Client: The target is the oxalurate catabolism protein HpxZ from Bacteria.
Target sequence: MINLDNVDRPAILAEVTAAFYQYEEALVSNNIEALDALFWHDPRTVRLGAGENLYGIEAIRAFRAARPAAGLARDLRHTTITTFGADMAVCSTEFTREGSARLGRQQQTWVRFPYGWRIVAAQVSLMD
Starting binder, a minibinder of 80 residues: MVKISSSVASLFRVYKSARDLYEEQGLSSEDEDAREAYKILRRAFKRQVKGLVGGEPDPNDPEEVEILEEVRRLEKEDKQ

The two are predicted to dock like this:
Amino acid sequence: MINLDNVDRPAILAEVTAAFYQYEEALVSNNIEALDALFWHDPRTVRLGAGENLYGIEAIRAFRAARPAAGLARDLRHTTITTFGADMAVCSTEFTREGSARLGRQQQTWVRFPYGWRIVAAQVSLMD
Amino acid sequence: MVKISSSVASLFRVYKSARDLYEEQGLSSEDEDAREAYKILRRAFKRQVKGLVGGEPDPNDPEEVEILEEVRRLEKEDKQ
Repeated sequence: MINLDNVDRPAILAEVTAAFYQYEEALVSNNIEALDALFWHDPRTVRLGAGENLYGIEAIRAFRAARPAAGLARDLRHTTITTFGADMAVCSTEFTREGSARLGRQQQTWVRFPYGWRIVAAQVSLMD
Repeated sequence: MVKISSSVASLFRVYKSARDLYEEQGLSSEDEDAREAYKILRRAFKRQVKGLVGGEPDPNDPEEVEILEEVRRLEKEDKQ
């Protein structure tokens, strides 16, 4: 049961913070294997992108394999990580990319499995 | 010179904050959660900077200098 006493426990927050930046490094370097390892390998995993809706890990894998490696670098701002108990977290961030005037936003739901933290849902959007 | 990504720099800042808090309270700190958080972030930072060992920073970027100095310090600890 979640109450305020087990929100943002320092050790849990540190674990998710580490996973979040591991994901970010894998993304900007287009490390497909590392990205796959950080997503939940399940048909219920969802990634709603700025231009695509991906239902299940297989759709997400296909999208990554087709995505150009160039233009992935970005700067994050206002990154907010909140943990709930020992097993759930939400990571939210804004981002900018060189050559784009549109502000990006990404939100991820992380869950702790016996084998570690995994993204179970992700959304990316661009503001006009 | 090596290139330090924005994600490595961001993780360094979080790790440094935890390290400085831990050192300020001393190694005798009784806050187990804070100690564990520092250890987790230290391990995560070491993992993400593994490819930077032996690199030279941009001398005009003080944060890159600081990051590479910490990378060298952590490498020395592992050899002891």
Both the structures and the outcomes here are computed, not measured: each effect comes from comparing the interface scores a structure prediction model gives before and after a change. The first variant is S10L + D33E on the binder. What happens?

Consultant: It is predicted to bind worse than the starting design, which stays the running best. In that design, the binder's S10 rests against the target's Y21, while the binder's D33 forms a salt bridge with the target's R9 and sits against its P10. In the variant the binder settles in a different pose. L10 now lies against the target's T79, and E33 pairs with the target's R112 but comes close to its E15. Two negative charges near each other may be part of the cost, though the two mutations can't be separated.

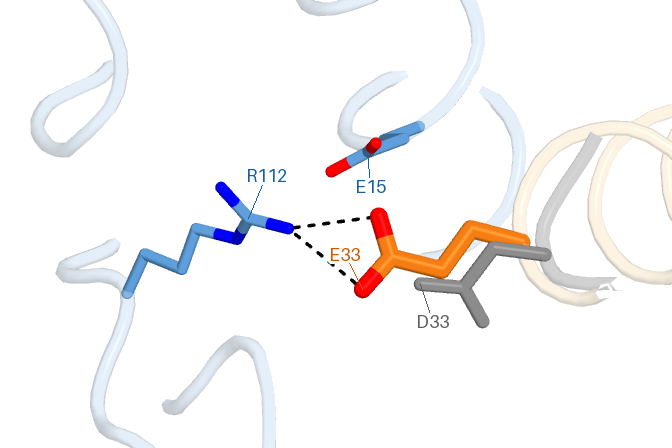
Close-up of the binder mutation D33E with the target's E15 and R112; the old side chain is gray, the new one orange and the target's residues blue. In every panel, a dashed line is a polar contact in that particular model; the text follows the consensus of the predictions, so the two can differ.

Client: Position 33 again, now with a neighbour on the same helix: D33P + A37G. Does that change the prediction?

Consultant: Hardly at all; the modelled interaction is about as strong as before, and the running best stays as it was. That is surprising on contacts alone. The binder's D33 gives up its salt bridge with the target's R9, and P33 has no lasting contact in its place. The binder's A37, which sits against the target's P10, becomes a glycine that only grazes the target's A18. The pose shifts too, and the contacts listed don't show what makes up for the losses.

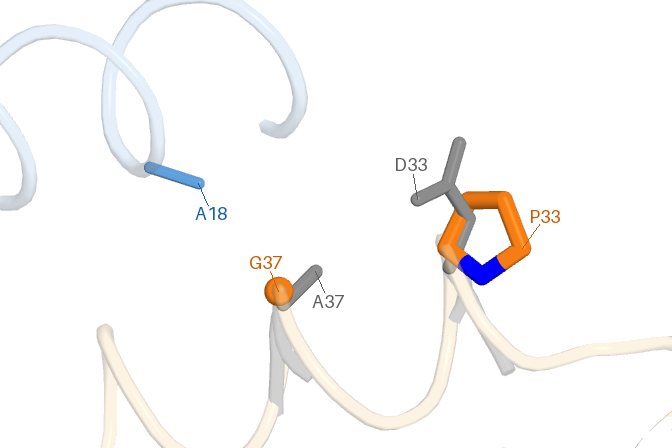
Close-up of the binder mutations D33P + A37G with the target's A18.

Client: What about S10V + A44W, still on the starting design?

Consultant: The modelled interaction gets much weaker, and the model no longer places the binder with any confidence. The running best is unchanged. Before the change, the binder's S10 lies against the target's Y21 and the binder's A44 against the target's A18. Tryptophan is far larger than alanine, so W44 may simply not fit where A44 does. V10 changes at the same time, so the blame can't be assigned to either one.

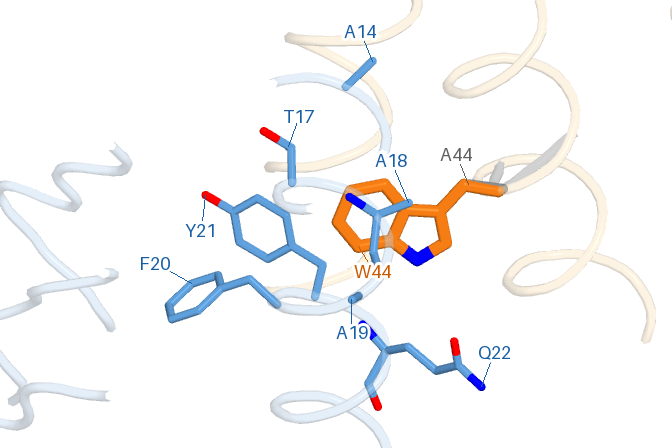
Close-up of the binder mutation A44W with the target's A14, T17, A18, A19, F20, Y21 and Q22.

Client: And D33G + A37S?

Consultant: No real difference is predicted, so this variant isn't carried forward either. G33 loses both the salt bridge with the target's R9 and the contact with its P10. S37 leaves P10 as well and makes only light contact with the target's A14, E15 and A18, in a shifted pose. As with the proline and glycine pair, the contacts don't explain why so little changes. The two results together do suggest that, in the starting design, the salt bridge from D33 isn't essential.

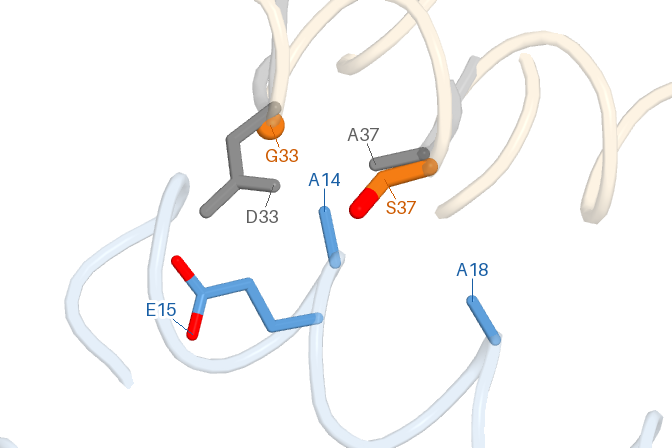
Close-up of the binder mutations D33G + A37S with the target's A14, E15 and A18.

Client: Next is V8T + S10G, both on the binder's first helix.

Consultant: This variant is predicted to bind better, and it becomes the running best, so T8 and G10 are carried forward. The direct changes are small. Position 8 brushes the target's E25 both before and after, and G10 touches the target's Y21 more lightly than S10 did. Further along, the binder's Q48 drops its hydrogen bond to the backbone of the target's Q22 and lies against the target's E25 instead. Glycine has no side chain, so it may let the helix sit more comfortably beside the bulky Y21, but T8 arrives with it and may share the credit.

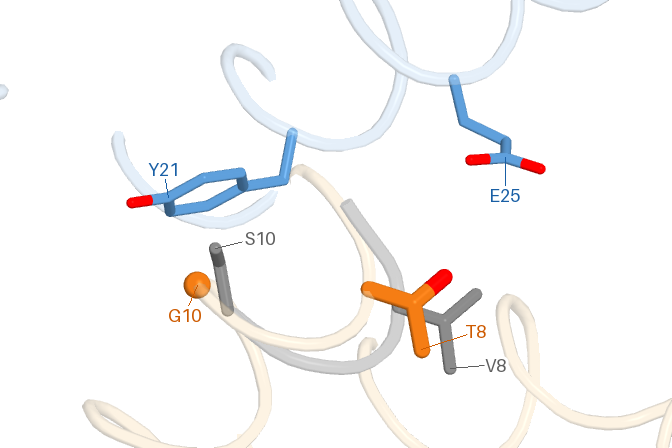
Close-up of the binder mutations V8T + S10G with the target's Y21 and E25.

Client: On that new running best, what does S5V + S6I do?

Consultant: It is predicted to bind far more weakly, with no reliable placement of the binder, so both serines stay. In the running best, the binder's S5 hydrogen-bonds to the target's E25. The binder's S6 sits against the target's D75, and its side chain hydrogen-bonds to the backbone of the target's L76. The side chains of valine and isoleucine can't form hydrogen bonds, which probably counts against them beside two acidic residues. Which of the two matters more is open.

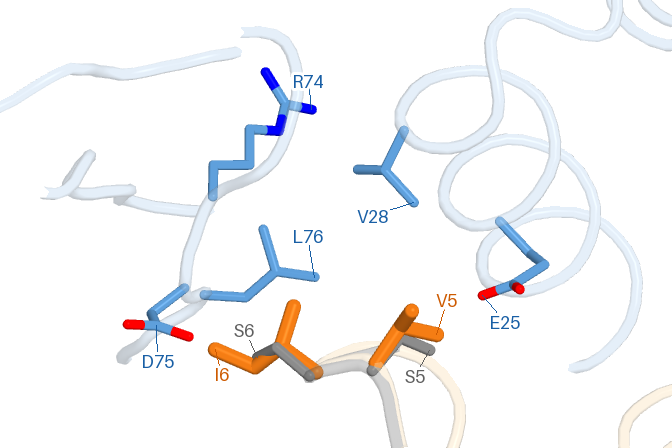
Close-up of the binder mutations S5V + S6I with the target's E25, V28, R74, D75 and L76.

Client: Then G10T + R47H?

Consultant: Much worse again: the model loses its confident placement, and the running best holds. Neither residue does much visible work beforehand. The binder's G10 only touches the target's Y21, and the binder's R47 only touches the target's Q22. Threonine is bulkier than glycine, so crowding near Y21 is one possible reason, but R47H could contribute as well.

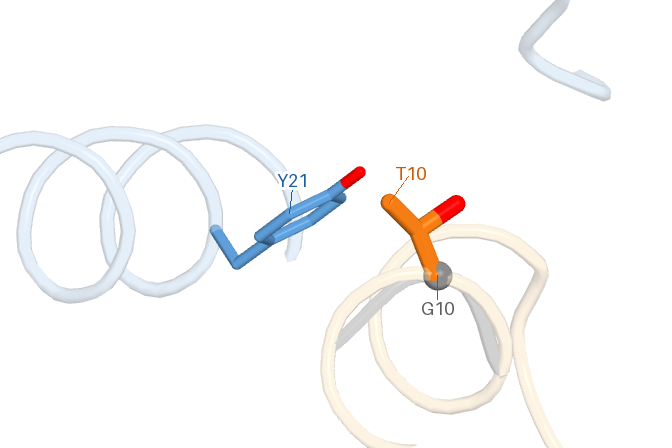
Close-up of the binder mutation G10T with the target's Y21.

Client: Suppose the variant is S6D + G10N.

Consultant: The modelled interaction gets much weaker, and nothing is carried forward. The binder takes up a different pose, in which D6 makes slight contact with the target's H78 and N10 slight contact with its T79. Gone are the contact between S6 and the target's D75 and the hydrogen bond from the S6 side chain to the backbone of the target's L76. Aspartate adds a negative charge where D75 is already negative, and that may help push the binder off this site. N10 can't be ruled out as a cause.

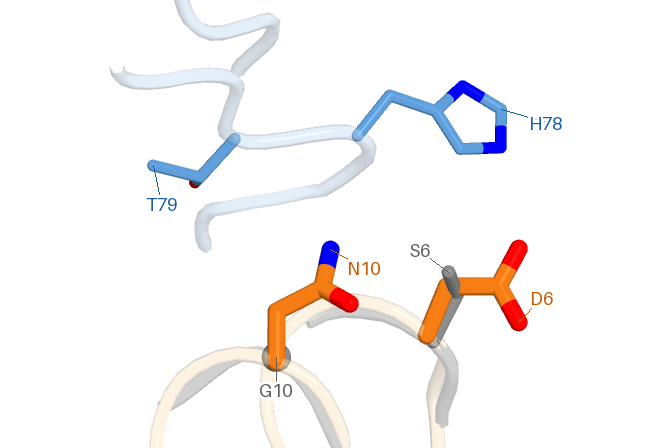
Close-up of the binder mutations S6D + G10N with the target's H78 and T79.

Client: Back to the second helix, with D33V + I40A.

Consultant: A large loss is predicted, along with any confident pose, and the running best is kept. There, the binder's D33 lies against the target's P10 and A11 and hydrogen-bonds to the backbone of A11. The binder's I40 covers the target's A11, A14 and E15. Alanine is much smaller than isoleucine and would cover less of that surface, which is a likely part of the problem. V33 also loses the charge of aspartate, so the result belongs to the pair.

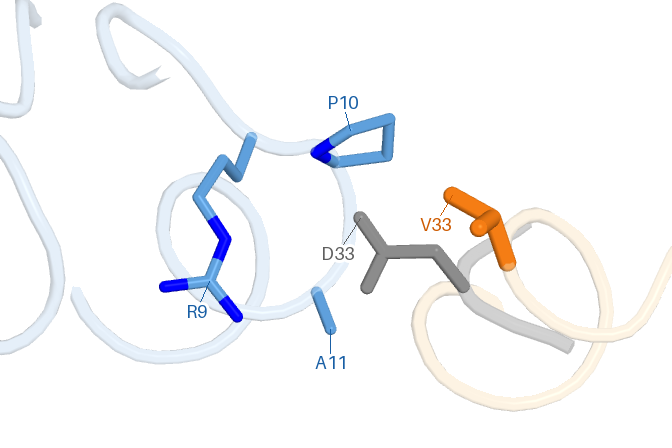
Close-up of the binder mutation D33V with the target's R9, P10 and A11.

Client: If a smaller residue at 40 is in doubt, what about a larger one, in T8A + I40W?

Consultant: That is predicted to bind far worse too, so T8 and I40 remain. W40 still lies against the target's A14 and E15 but no longer reaches its A11. Other contacts go as well: the binder's V14 leaves the target's T17, the binder's E36 leaves A11, and the binder's D33 loses its hydrogen bond to the A11 backbone. D33 does regain a salt bridge with the target's R9, yet that doesn't offset the rest. The bulk of tryptophan may be prying the helix away from its neighbours. A8 has no steady contact, and its share of the loss is unknown.

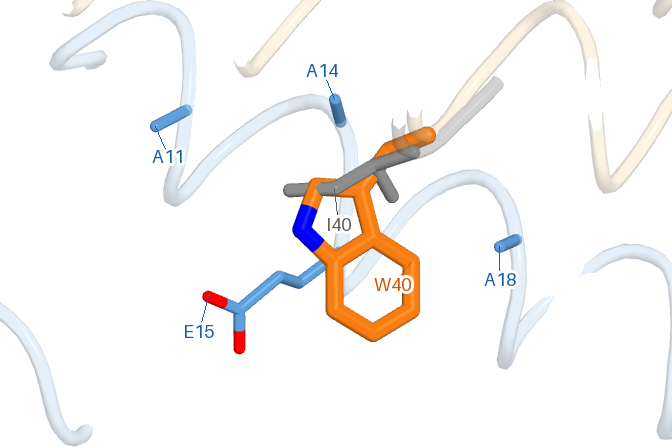
Close-up of the binder mutation I40W with the target's A11, A14, E15 and A18.

Client: How does A37E + R47F fare?

Consultant: Badly: the modelled interaction is much weaker and the binder has no dependable pose. The running best keeps A37, which sits against the target's P10, and R47, which only touches the target's Q22. Glutamate is larger than alanine and charged, a poor match for a close contact with proline, so A37E is a plausible cause. R47F comes along with it, though, and isn't cleared by this result.

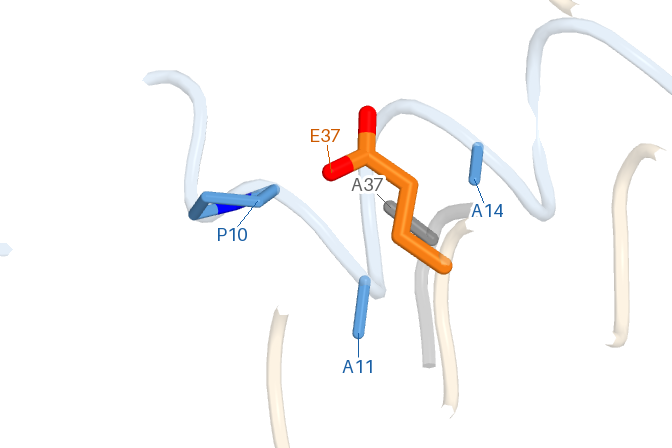
Close-up of the binder mutation A37E with the target's P10, A11 and A14.

Client: Position 47 comes up once more, in A34G + R47Y.

Consultant: Here the prediction is essentially level, and the running best stays in place. The binder's residue 34 makes the same light contact with the target's P10 as alanine or as glycine. Y47 gives up the slight touch that R47 has on the target's Q22, with no visible penalty. So the arginine at 47 doesn't seem to be needed for its contact, even though histidine and phenylalanine there each appear in a variant that does much worse.

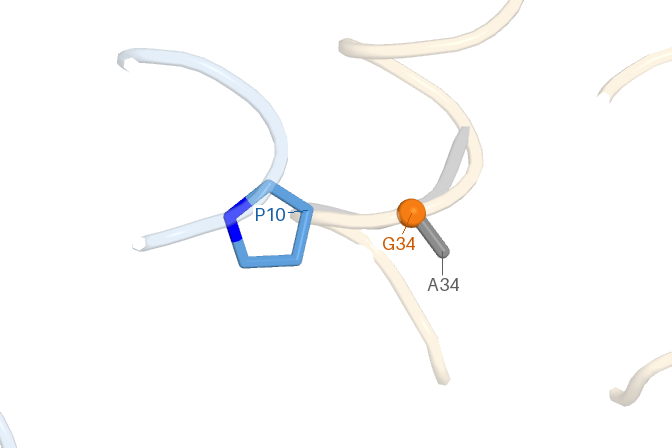
Close-up of the binder mutation A34G with the target's P10.

Client: Now S7A + G51K.

Consultant: It is predicted to bind more tightly, and it becomes the new running best, with A7 and K51 added to T8 and G10. The binder's S7 lies against the target's E24 and hydrogen-bonds to its E25; A7 gives up that bond but rests against both glutamates. The binder's T8 now hydrogen-bonds to E25, and the side chain of the binder's Q48 hydrogen-bonds to the backbone of the target's Y21. The binder's D33 loses its bond to the backbone of the target's A11. T8 may be taking over the role S7 had. K51 has no steady contact in this model, so its part is unclear.

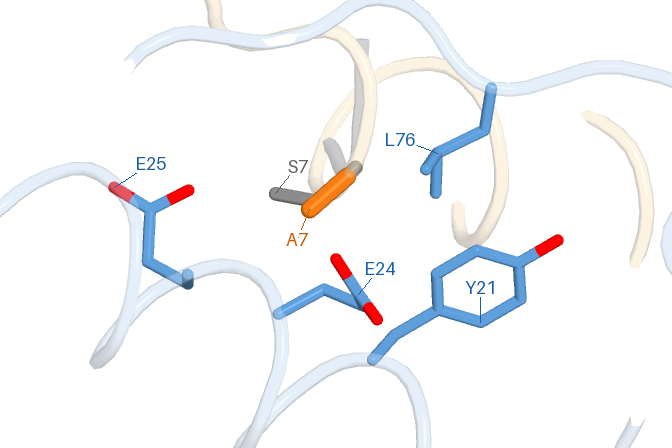
Close-up of the binder mutation S7A with the target's Y21, E24, E25 and L76.

Client: On this newer running best, try L21A + G26E.

Consultant: The predicted binding doesn't move, and neither mutation is kept. Both positions lie away from the target, at the end of the binder's first helix and in the loop after it, and neither has a steady contact before or after. An unchanged interface fits an unchanged prediction.

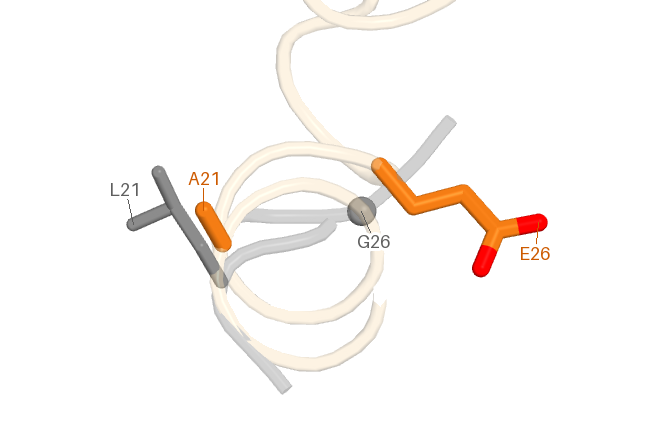
Close-up of the binder mutations L21A + G26E, with no target residue near enough to be drawn.

Client: And E36F + Q48R, which do face the target?

Consultant: The modelled interaction gets much weaker, so E36 and Q48 stay. F36 only skims the target's A11, where E36 sits firmly. R48 loses the hydrogen bond to the backbone of the target's Y21 and keeps only light contact with Y21 and E25. The first helix suffers too: A7 leaves the target's E25, and T8 loses its hydrogen bond there. Arginine's positive charge should suit a glutamate, so charge alone doesn't explain this; the larger side chains may disturb a close fit.

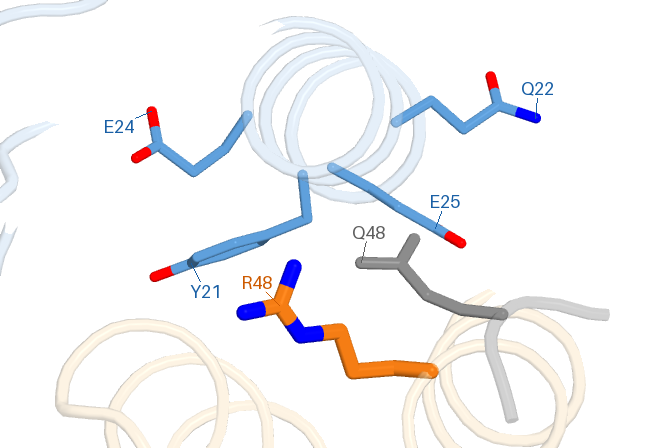
Close-up of the binder mutation Q48R with the target's Y21, Q22, E24 and E25.

Client: What does Q25S + D31Y do?

Consultant: Nothing noticeable; it is predicted to bind about as well as the running best, which isn't replaced. The binder's residues 25 and 31 have no steady contact with the target in either version, even with a large tyrosine at 31.

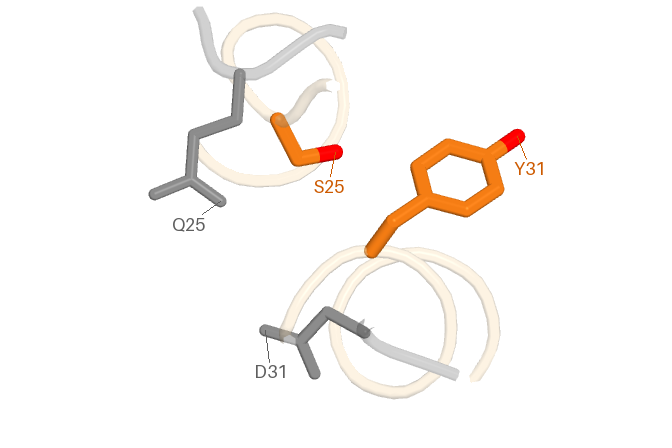
Close-up of the binder mutations Q25S + D31Y, with no target residue near enough to be drawn.

Client: Then V14F + D33I, both at the interface.

Consultant: It is predicted to bind far more weakly, and the running best survives. The contacts might suggest otherwise. V14 meets only the target's T17, while F14 reaches T17, Y21, T79 and I81. I33 trades the target's P10 for its E15. All this happens in a different pose, however. Phenylalanine is much larger than valine and may force that shift, but I33 could be involved too. More contact at one residue doesn't guarantee a better interface.

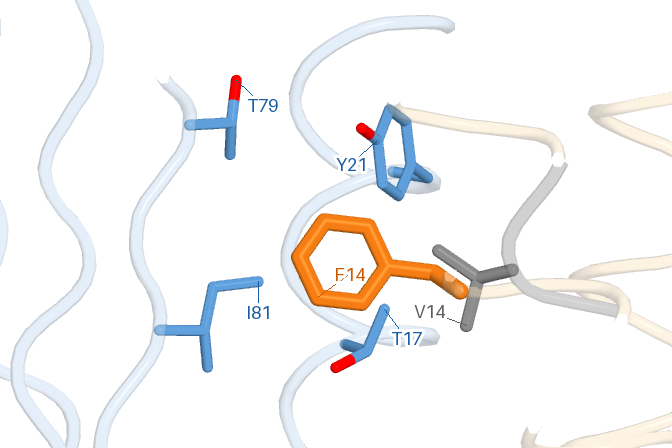
Close-up of the binder mutation V14F with the target's T17, Y21, T79 and I81.

Client: The last variant is S17E + Q25S.

Consultant: No meaningful change is predicted, so it isn't adopted. Neither binder position has a steady contact with the target, before or after. The binder's K51 does gain a salt bridge with the target's E25, yet the prediction stays level, so that extra pairing seems to add little here.

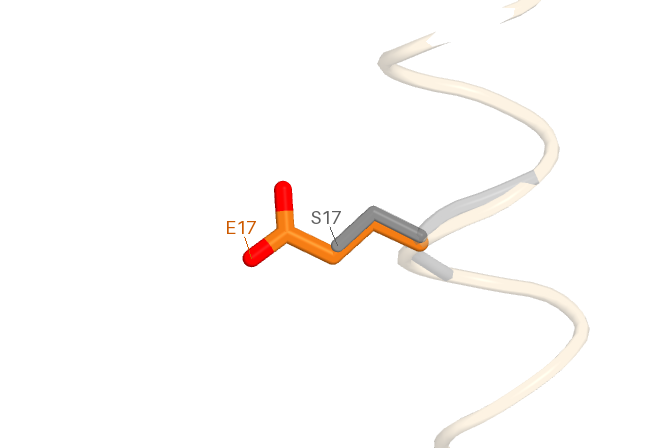
Close-up of the binder mutation S17E, with no target residue near enough to be drawn.

Client: So which design finishes as the best?

Consultant: The one carrying V8T + S10G and S7A + G51K. It is predicted to bind far better than the starting design, and its modelled interface is confident.
Final binder: MVKISSATAGLFRVYKSARDLYEEQGLSSEDEDAREAYKILRRAFKRQVKKLVGGEPDPNDPEEVEILEEVRRLEKEDKQ

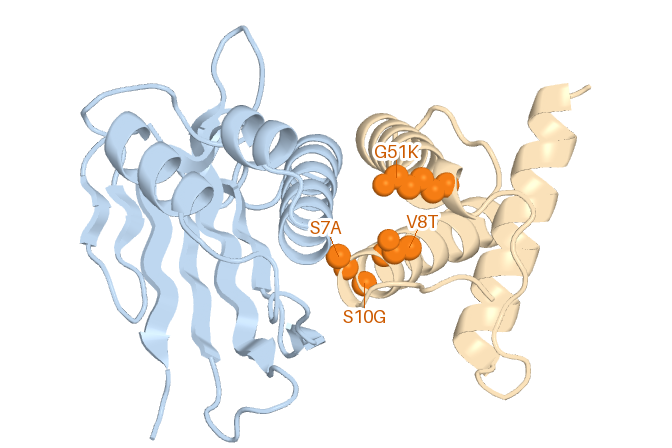
The whole final complex, with the target in pale blue, the binder in pale orange and the side chains that differ from the start as orange spheres.

Client: What does this target want from a binder?

Consultant: The predictions favor two helices that fit closely against the target's own helices, with small or medium side chains at most contact points. Nearly every lesson rests on paired mutations, so each is a tendency rather than a proof.

At the start of the first helix, they favor small polar residues at 5 and 6, near the target's E25, D75 and L76; greasy side chains at both, or an aspartate at 6, go with large losses. Alanine at 7 and threonine at 8 suit the target's E24 and E25. Position 10, beside Y21, does best as glycine, while leucine, valine, threonine and asparagine all appear in weaker variants. Valine at 14 fits against T17, and phenylalanine there comes with a large loss.

On the second helix, isoleucine at 40 looks well sized for A11, A14 and E15, since both alanine and tryptophan accompany large losses. L41, against A14 and T17, is never tested. Alanine at 44 suits A18, where tryptophan is best avoided. Position 37 tolerates glycine or serine in the starting design, but glutamate looks risky. E36 and Q48 are worth keeping against A11, Y21 and E25. Position 33 is more forgiving: proline and glycine cost nothing noticeable in the starting design, while glutamate, valine and isoleucine all sit in weaker variants.

Positions 17, 21, 25, 26 and 31 lie off the interface, and the mutations tried there change little. They leave room to adjust other properties, but the predictions offer no sign that they improve binding.